Designing a nanobody against a Pseudomonas phage tail assembly chaperone

The nanobody covers a largely helical surface of its target, a phage tail assembly chaperone from Pseudomonas. Aromatic and aliphatic side chains lie there among arginines and glutamates, with short stretches of loop completing the site.

Target sequence: MAKFTIAQDPTFTKKVKIPRIGRDPVEVGFTFKYRTQSEVADLISKWGKRRQEVAEKVGEPELVETVRARLDLEGSELLEIVEAWEFDDELCHASAVALCESVQGLFARISADYFDALKAERLGN

Starting nanobody: QVQLQESGGGLVQAGGSLRLSCAASGTNLFLYDMGWYRQAPGKEREFVATITFFGRTNYADSVKGRFTISRDNAKNTVYLQMNSLKPEDTAVYYCAVREGLDPDPAYWGQGTQVTVSS

Co-folded model of the target and the binder:
């Protein structure tokens, strides 16, 4: 007889639509880290605090310095939610930054999909 | 798809105050640069205030020192505190989401009317 547990699997997978310049988008598989409601709240607080710390450090930013600082943070934040992906590139800080830089606003869209998926998966079917 | 809804508008006498709220569904506002814009009758929509990904704020000269933008990540809400209101502040106020380096916002709310009587 099957036994069911309250604990969720530590990861889940989802296809993410990646835009391409002058070509159709591609669907790329991502393996995301599961988080409970409390863990999501902690992550949001951590991201907010870290962003504030970086902003204080940058001082009087030129536009390019602001963009670089944001992409560096987005790459780090992406690594906190992604465990693996179907890109040929190795998953690391440099490639996470490169992905976020490749399409404007992509980090926000991937992150939004991640947080939304956690709500659906928490409830089950 | 991001959906934004403004609230808190109304009629107020000159010198008064209002606090506008912008609530979102379908996303977390802390992921974005956020802004407030306004449009008076017969005029083009104009920039009012922005709060960036890093939490830095910027204001139009016409509102600087009187208006304050803020964000509450726990409530997924962006605010515009409007003090020392003037008749020329009368407009429909919109919250908006910016993506990337595009100067034009990607998503707009439906707007809330602010009317300042002399």
């Amino acid at each position: 007889m099957a036994k069911f547990t309250i604990a969720q699997d530590p990861t889940f997978t989802k296809k993410v639509k990646i835009p391409r310049i002058g070509r159709d988008p591609v669907e790329v598989g991502f393996t995301f880290k599961y988080r409970t409601q409390s863990e999501v709240a902690d992550l949001i607080s951590k991201w907010g605090k870290r962003r504030q710390e970086v902003a204080e450090k940058v001082g009087e930013p030129e536009l390019v310095e602001t963009v670089r600082a944001r992409l560096d943070l987005e790459g780090s934040e992406l690594l906190e939610i992604v465990e693996a992906w179907e890109f040929d590139d190795e998953l690391c800080h440099a490639s996470a930054v490169a992905l976020c830089e490749s399409v404007q606003g992509l980090f926000a869209r991937i992150s939004a999909d991640y947080f939304d998926a956690l709500k659906a998966e928490r409830l089950g079917n | 798809q991001v959906q934004l809804q403004e609230s808190g508008g109304g009629l107020v006498q000159a010198g008064g105050s209002l606090r506008l709220s912008c609530a979102a569904s379908g996303t977390n506002l802390f992921l974005y640069d956020m802004g407030w814009y306004r449009q008076a009758p017969g005029k083009e929509r104009e920039f009012v205030a922005t709060i960036t990904f890093f939490g830095r704020t910027n204001y139009a000269d016409s509102v600087k020192g009187r208006f304050t933008i803020s964000r509450d990540n726990a409530k997924n809400t962006v605010y515009l505190q409007m003090n020392s209101l003037k008749p020329e502040d009368t407009a429909v106020y919109y919250c908006a989401v910016r993506e990337g380096l595009d100067p034009d916002p990607a998503y707009w709310g439906q707007g809330t009317q602010v009317t300042v009587s002399s």

Residues are numbered sequentially along each chain, not by an antibody scheme. Every structure and every effect on binding described here is a computational prediction, not a measurement.

In the starting design, the binder's CDR1 loop sets F30 against target I44, W47, R51 and F115, and L31 and Y32 around target A108. In CDR2, binder F53 and F54 lie against the helices bearing target R51 and R70, while binder R56 hydrogen-bonds to the backbone of target A55 and G59. CDR3 reaches target Q104 and R109. Each candidate is made from the best design so far, called the current lead.

1. With L31P, D33S and E99H together, affinity for the target is predicted to fall sharply. In the starting design, binder L31 rests on target A108, S111 and A112, while binder D33 and E99 form salt bridges with target R70 and R109, respectively. The candidate cannot be placed on the target with confidence, so its contacts are unknown. Removing both acids and constraining CDR1 with proline could each be costly, but their effects cannot be separated.

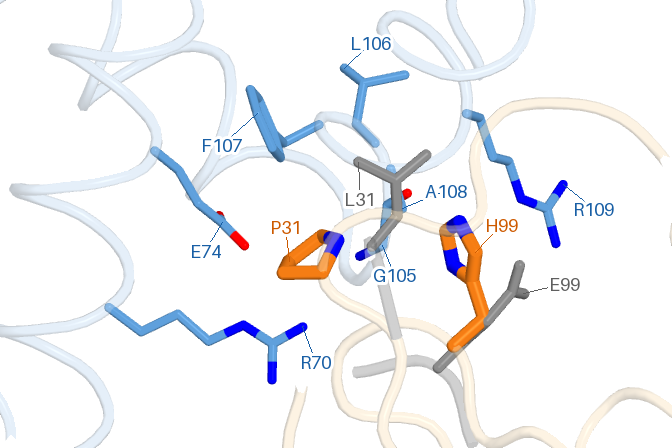
L31P and E99H laid onto the earlier pose near target R70, A108 and R109, with old side chains gray, new ones orange and target residues blue. Here and below, any dashes link polar atoms that lie close in one sampled model; the text counts only contacts that most of the models share.

2. E99A alone makes the binder inferior in predicted binding to the current lead, still the starting design. The glutamate pairs with target R109, whereas alanine keeps no lasting contact with the target. Alanine is short and uncharged, so the lost salt bridge is the likely explanation.

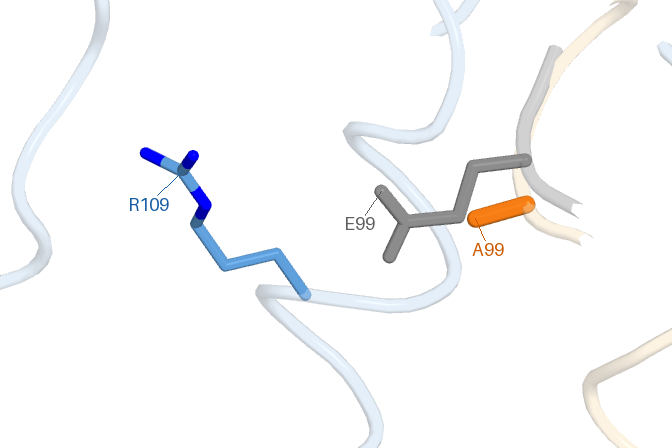
E99A beside target R109.

3. The N28K, F53Y and L101I candidate is predicted to bind the target better, and it becomes the current lead. Binder K28 lies against target F115, which the asparagine only grazes. Binder Y53 keeps the phenylalanine's contacts with target R51, R70 and E74, gives up target L73, and adds a hydrogen bond to target E77. Binder I101 retains the backbone hydrogen bond to target Q104 without leucine's packing there, and binder L31 gains target F107. A hydroxyl that reaches a carboxylate while its ring stays seated is an attractive explanation, although any of the three changes could contribute.

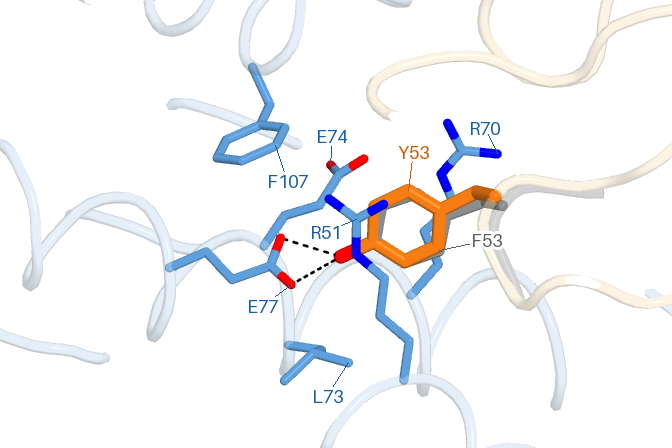
F53Y among target R51, R70, L73, E74 and E77.

4. The affinity conferred by F30M, Y53W and F54Y is predicted to trail far behind that of the current lead. In the lead, binder F30 sits on target I44, W47 and F115, binder Y53 bonds to target E77, and binder F54 fits among target R51, V54, A55, A69 and R70. No reliable arrangement emerges for the candidate. The changes look conservative, but one removes a ring, one enlarges a ring and one adds a hydroxyl, so shape may matter closely at one or more of these sites.

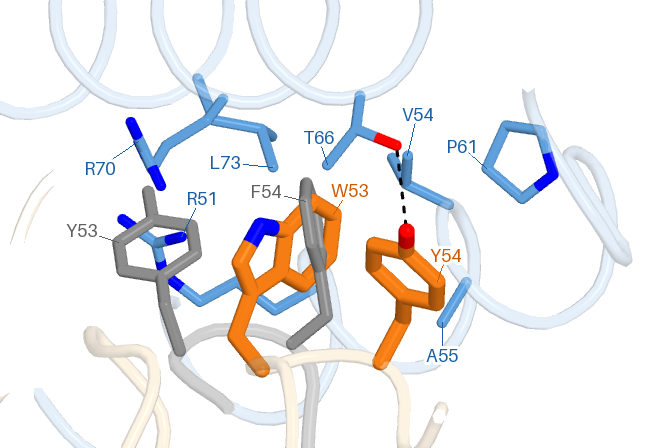
Y53W and F54Y near target R51, V54, A55, R70 and L73.

5. Together, F30P, Y32F and E99P appear severely detrimental to predicted binding. The lead's F30 ring covers the hydrophobic patch around target W47, its Y32 touches target A108, and its E99 now only brushes target Q104 and G105. Where the candidate sits is uncertain. Losing the F30 ring and restricting two loops with proline are plausible causes, and the milder Y32F cannot be judged in this company.

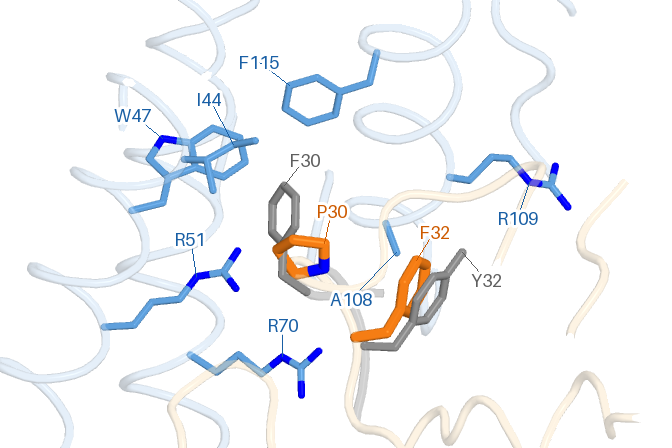
F30P and Y32F laid onto the earlier pose near target I44, W47, A108 and F115.

6. After F30D, the binder is expected to hold the target far more loosely than the current lead does. Aspartate keeps the contact with target I44 and the backbone hydrogen bond to target R51, and even adds a salt bridge to that arginine. However, it loses target W47 and F115. This isolated change suggests that covering those aromatic residues is worth much more than the new charge pair, perhaps partly because a carboxylate is costly to strip of water beside a hydrophobic patch.

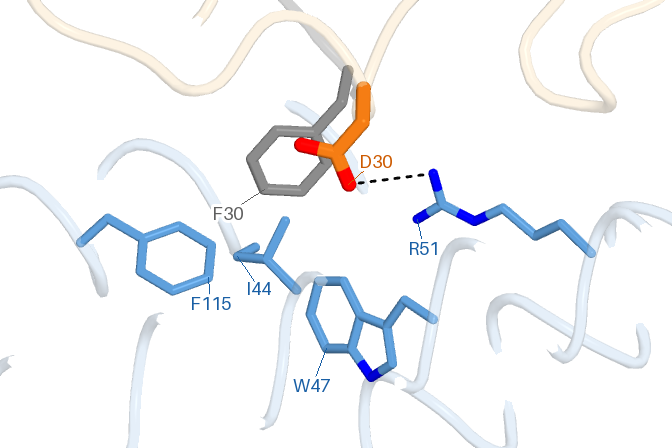
F30D with target I44, W47, R51 and F115.

7. With Y53A, G100T and I101N, affinity is expected to drop steeply. Alanine lacks both the ring that lies on target R51, R70 and E74 and the hydroxyl that can bond to target E77. In the lead's CDR3, G100 skims target Q104 and G105, and I101 makes a backbone hydrogen bond to target Q104. The candidate has no dependable placement, so the cause could lie in CDR2, in a reshaped CDR3, or in both.

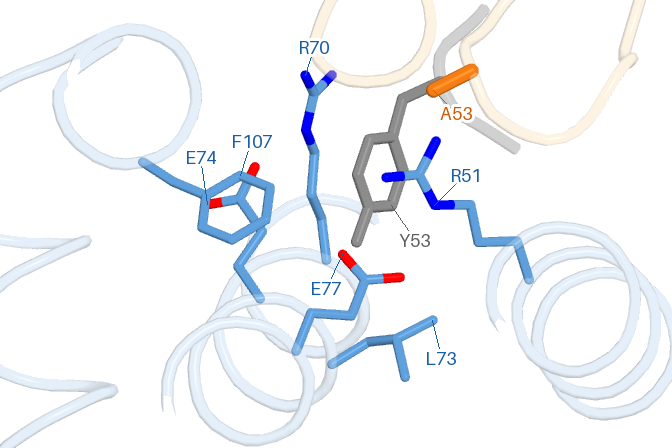
Y53A laid onto the earlier pose near target R51, R70, E74 and E77.

8. K28V, Y53F and I101L leave the binder inferior to the current lead in modelled binding. Binder V28 still meets target F115, and binder L101 regains packing on target Q104. Binder F53 touches target L73 but loses target E74 and the hydrogen bond to E77. Meanwhile, binder F30 trades target F115 for G48 and R51. The result fits a useful role for the tyrosine hydroxyl, though again that change is not isolated.

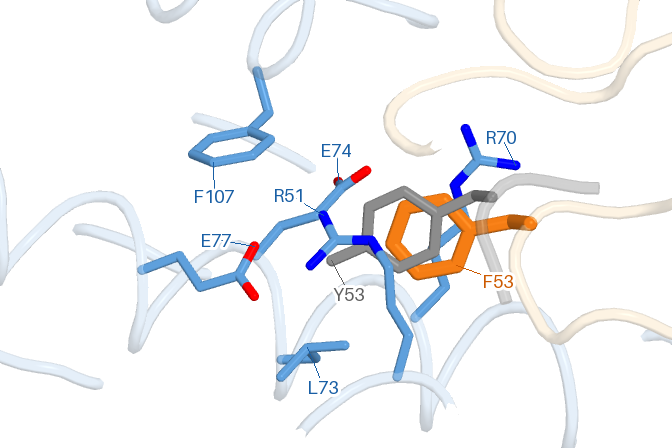
Y53F among target R51, R70, L73, E74 and E77.

9. The M34T, R98K and P103L candidate is expected to bind the target better, and all three changes pass into the current lead. None of these binder positions touches the target steadily, before or after. Elsewhere, binder I101 gains packing on target V67 and loses its backbone hydrogen bond to target Q104, while binder L31 loses one to target R70. The direct contacts do not explain the gain, which may come from a shift in how the loops sit.

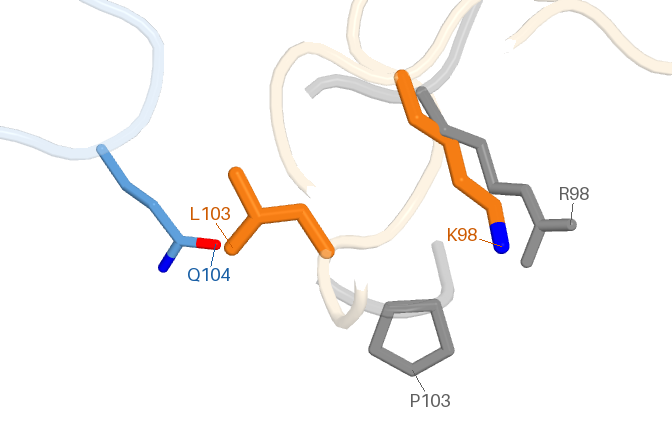
P103L and R98K with target Q104.

10. With F30W, E99F and L103Q, the computed affinity falls far short of the current lead's. In this lead, F30 occupies the patch of target I44, W47 and F115, E99 again pairs with target R109, and L103 has no stable partner. The candidate finds no convincing position on the target. Tryptophan may be too bulky for the patch, and phenylalanine cannot replace a salt bridge, but no single change can be blamed.

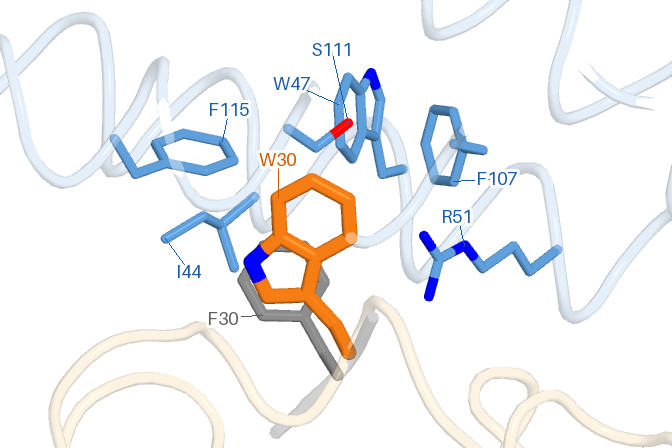
F30W laid onto the earlier pose near target I44, W47, R51 and F115.

11. The combination of Y32L, Y53A and L103Y appears highly detrimental to modelled binding. Binder L32 still touches target A108, and binder position 103 remains free of steady contact. Binder A53 scarcely reaches target R51, losing the tyrosine's packing on target R51, R70 and E74 and its hydrogen bonds to R51 and E77. Neighbouring contacts also rearrange: binder F30 loses target F115 and its backbone bond to target R51, and binder L31 loses target S111. Removal of the ring at binder position 53 is the likeliest cause, though it is not tested alone.

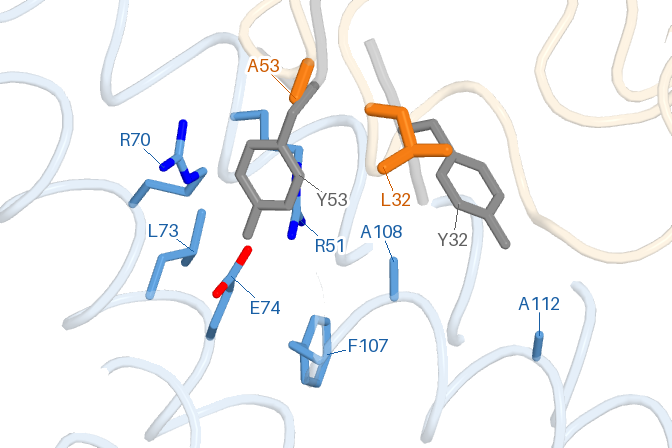
Y53A and Y32L near target R51, R70, E74 and A108.

12. After Y32L, F54A and D102T, the binder is predicted to grip much more loosely than the current lead. Binder A54 keeps only target R51, giving up target V54, A55, A69 and R70. Binder L32 retains target A108, while binder T102 gains packing on target L63 and a hydrogen bond to target Q104. Binder K28, L31 and Y53 lose target F115, F107 and E74, respectively. The new CDR3 contacts seemingly cannot offset the hydrophobic space left empty by the missing ring.

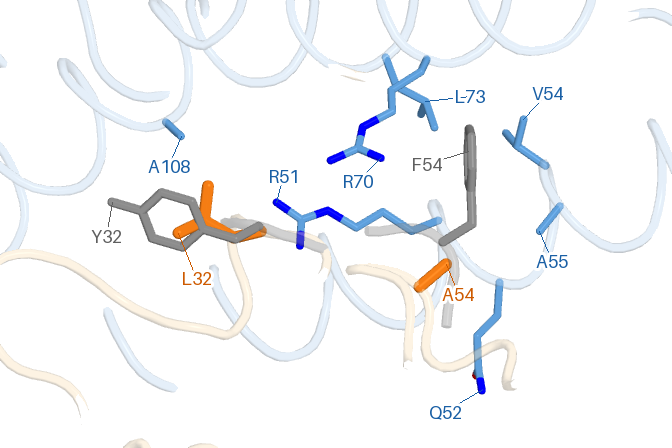
F54A and Y32L near target R51, V54, A55, R70 and A108.

13. With K28S, L31G and D102L, affinity is predicted to decrease greatly. Binder S28 only grazes target F115. Binder G31 has no side chain to replace leucine's packing on target F107, A108, S111 and A112, and it may also loosen the loop. Binder L102 rests against target Q104, which the aspartate hardly reaches. Since the lost packing lies in CDR1, the two changes there are the more likely cause.

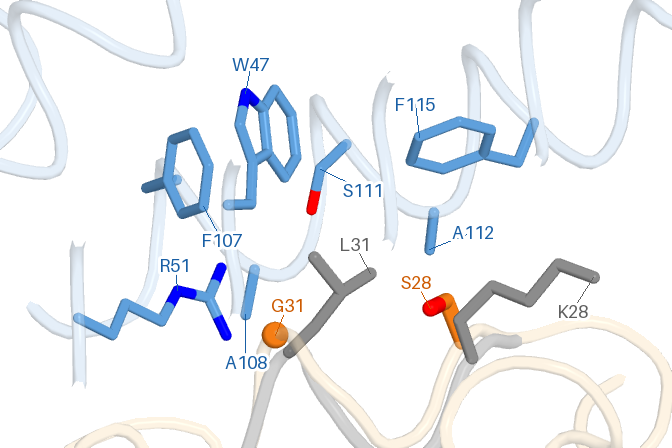
L31G and K28S near target F107, A108, S111, A112 and F115.

14. F30Y, Y53H and G100P make the binder far inferior to the current lead in computed binding. Tyrosine adds a polar group to the ring that covers target I44, W47 and F115. Histidine is shorter than the tyrosine that reaches target E77, and proline stiffens CDR3 where glycine skims target Q104. Any of these could matter, and the candidate's placement is too uncertain to show new contacts.

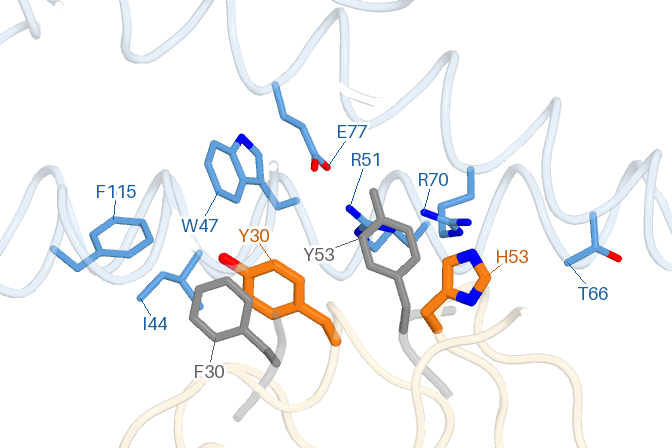
Y53H and F30Y near target I44, W47, R51, R70, E77 and F115.

15. The D102L candidate is predicted to bind the target better, and it becomes the current lead. Where aspartate only brushes target Q104, leucine settles against target L63, so the gain plausibly comes from pairing two hydrophobic side chains. The same change appears in candidate 13, and its benefit here strengthens the inference that the CDR1 changes cause that decline.

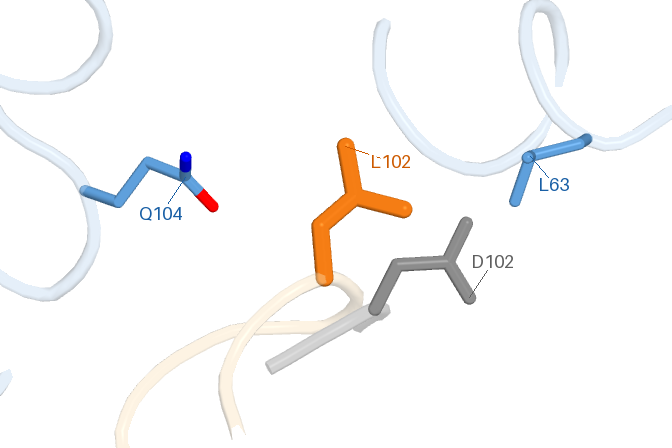
D102L with target L63 and Q104.

The best design overall is candidate 15, which carries N28K, M34T, F53Y, R98K, L101I, D102L and P103L. It is predicted to bind far better than the starting nanobody, with a confidently modelled interface.

Final nanobody: QVQLQESGGGLVQAGGSLRLSCAASGTKLFLYDTGWYRQAPGKEREFVATITYFGRTNYADSVKGRFTISRDNAKNTVYLQMNSLKPEDTAVYYCAVKEGILLDPAYWGQGTQVTVSS

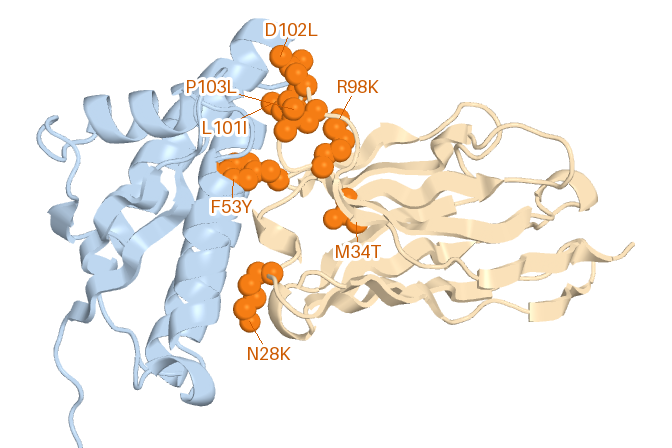
The whole final complex, with the target pale blue, the binder pale orange and side chains that differ from the start as orange spheres.

Against this target, the predictions favor an aromatic and aliphatic core in CDR1 and CDR2. Binder position 30 suits phenylalanine over target I44, W47 and F115, and position 31 suits leucine against the helix around target A108. Binder position 53 suits tyrosine, lying on target R51 and R70 and bonding to E77, and position 54 suits phenylalanine against target V54, A55 and A69. Of these four positions, only 30 is tested alone.

Around that core, the predictions favor keeping binder D33 and E99 opposite target R70 and R109, with the direct evidence coming from E99. They also favor aliphatic side chains in CDR3, where binder I101 finally meets target T66, V67 and R70, and binder L102 meets target L63. They argue against an acid at binder position 30, even one that gains a salt bridge, and against combinations that shrink core side chains, swap several rings at once or put proline into the binding loops.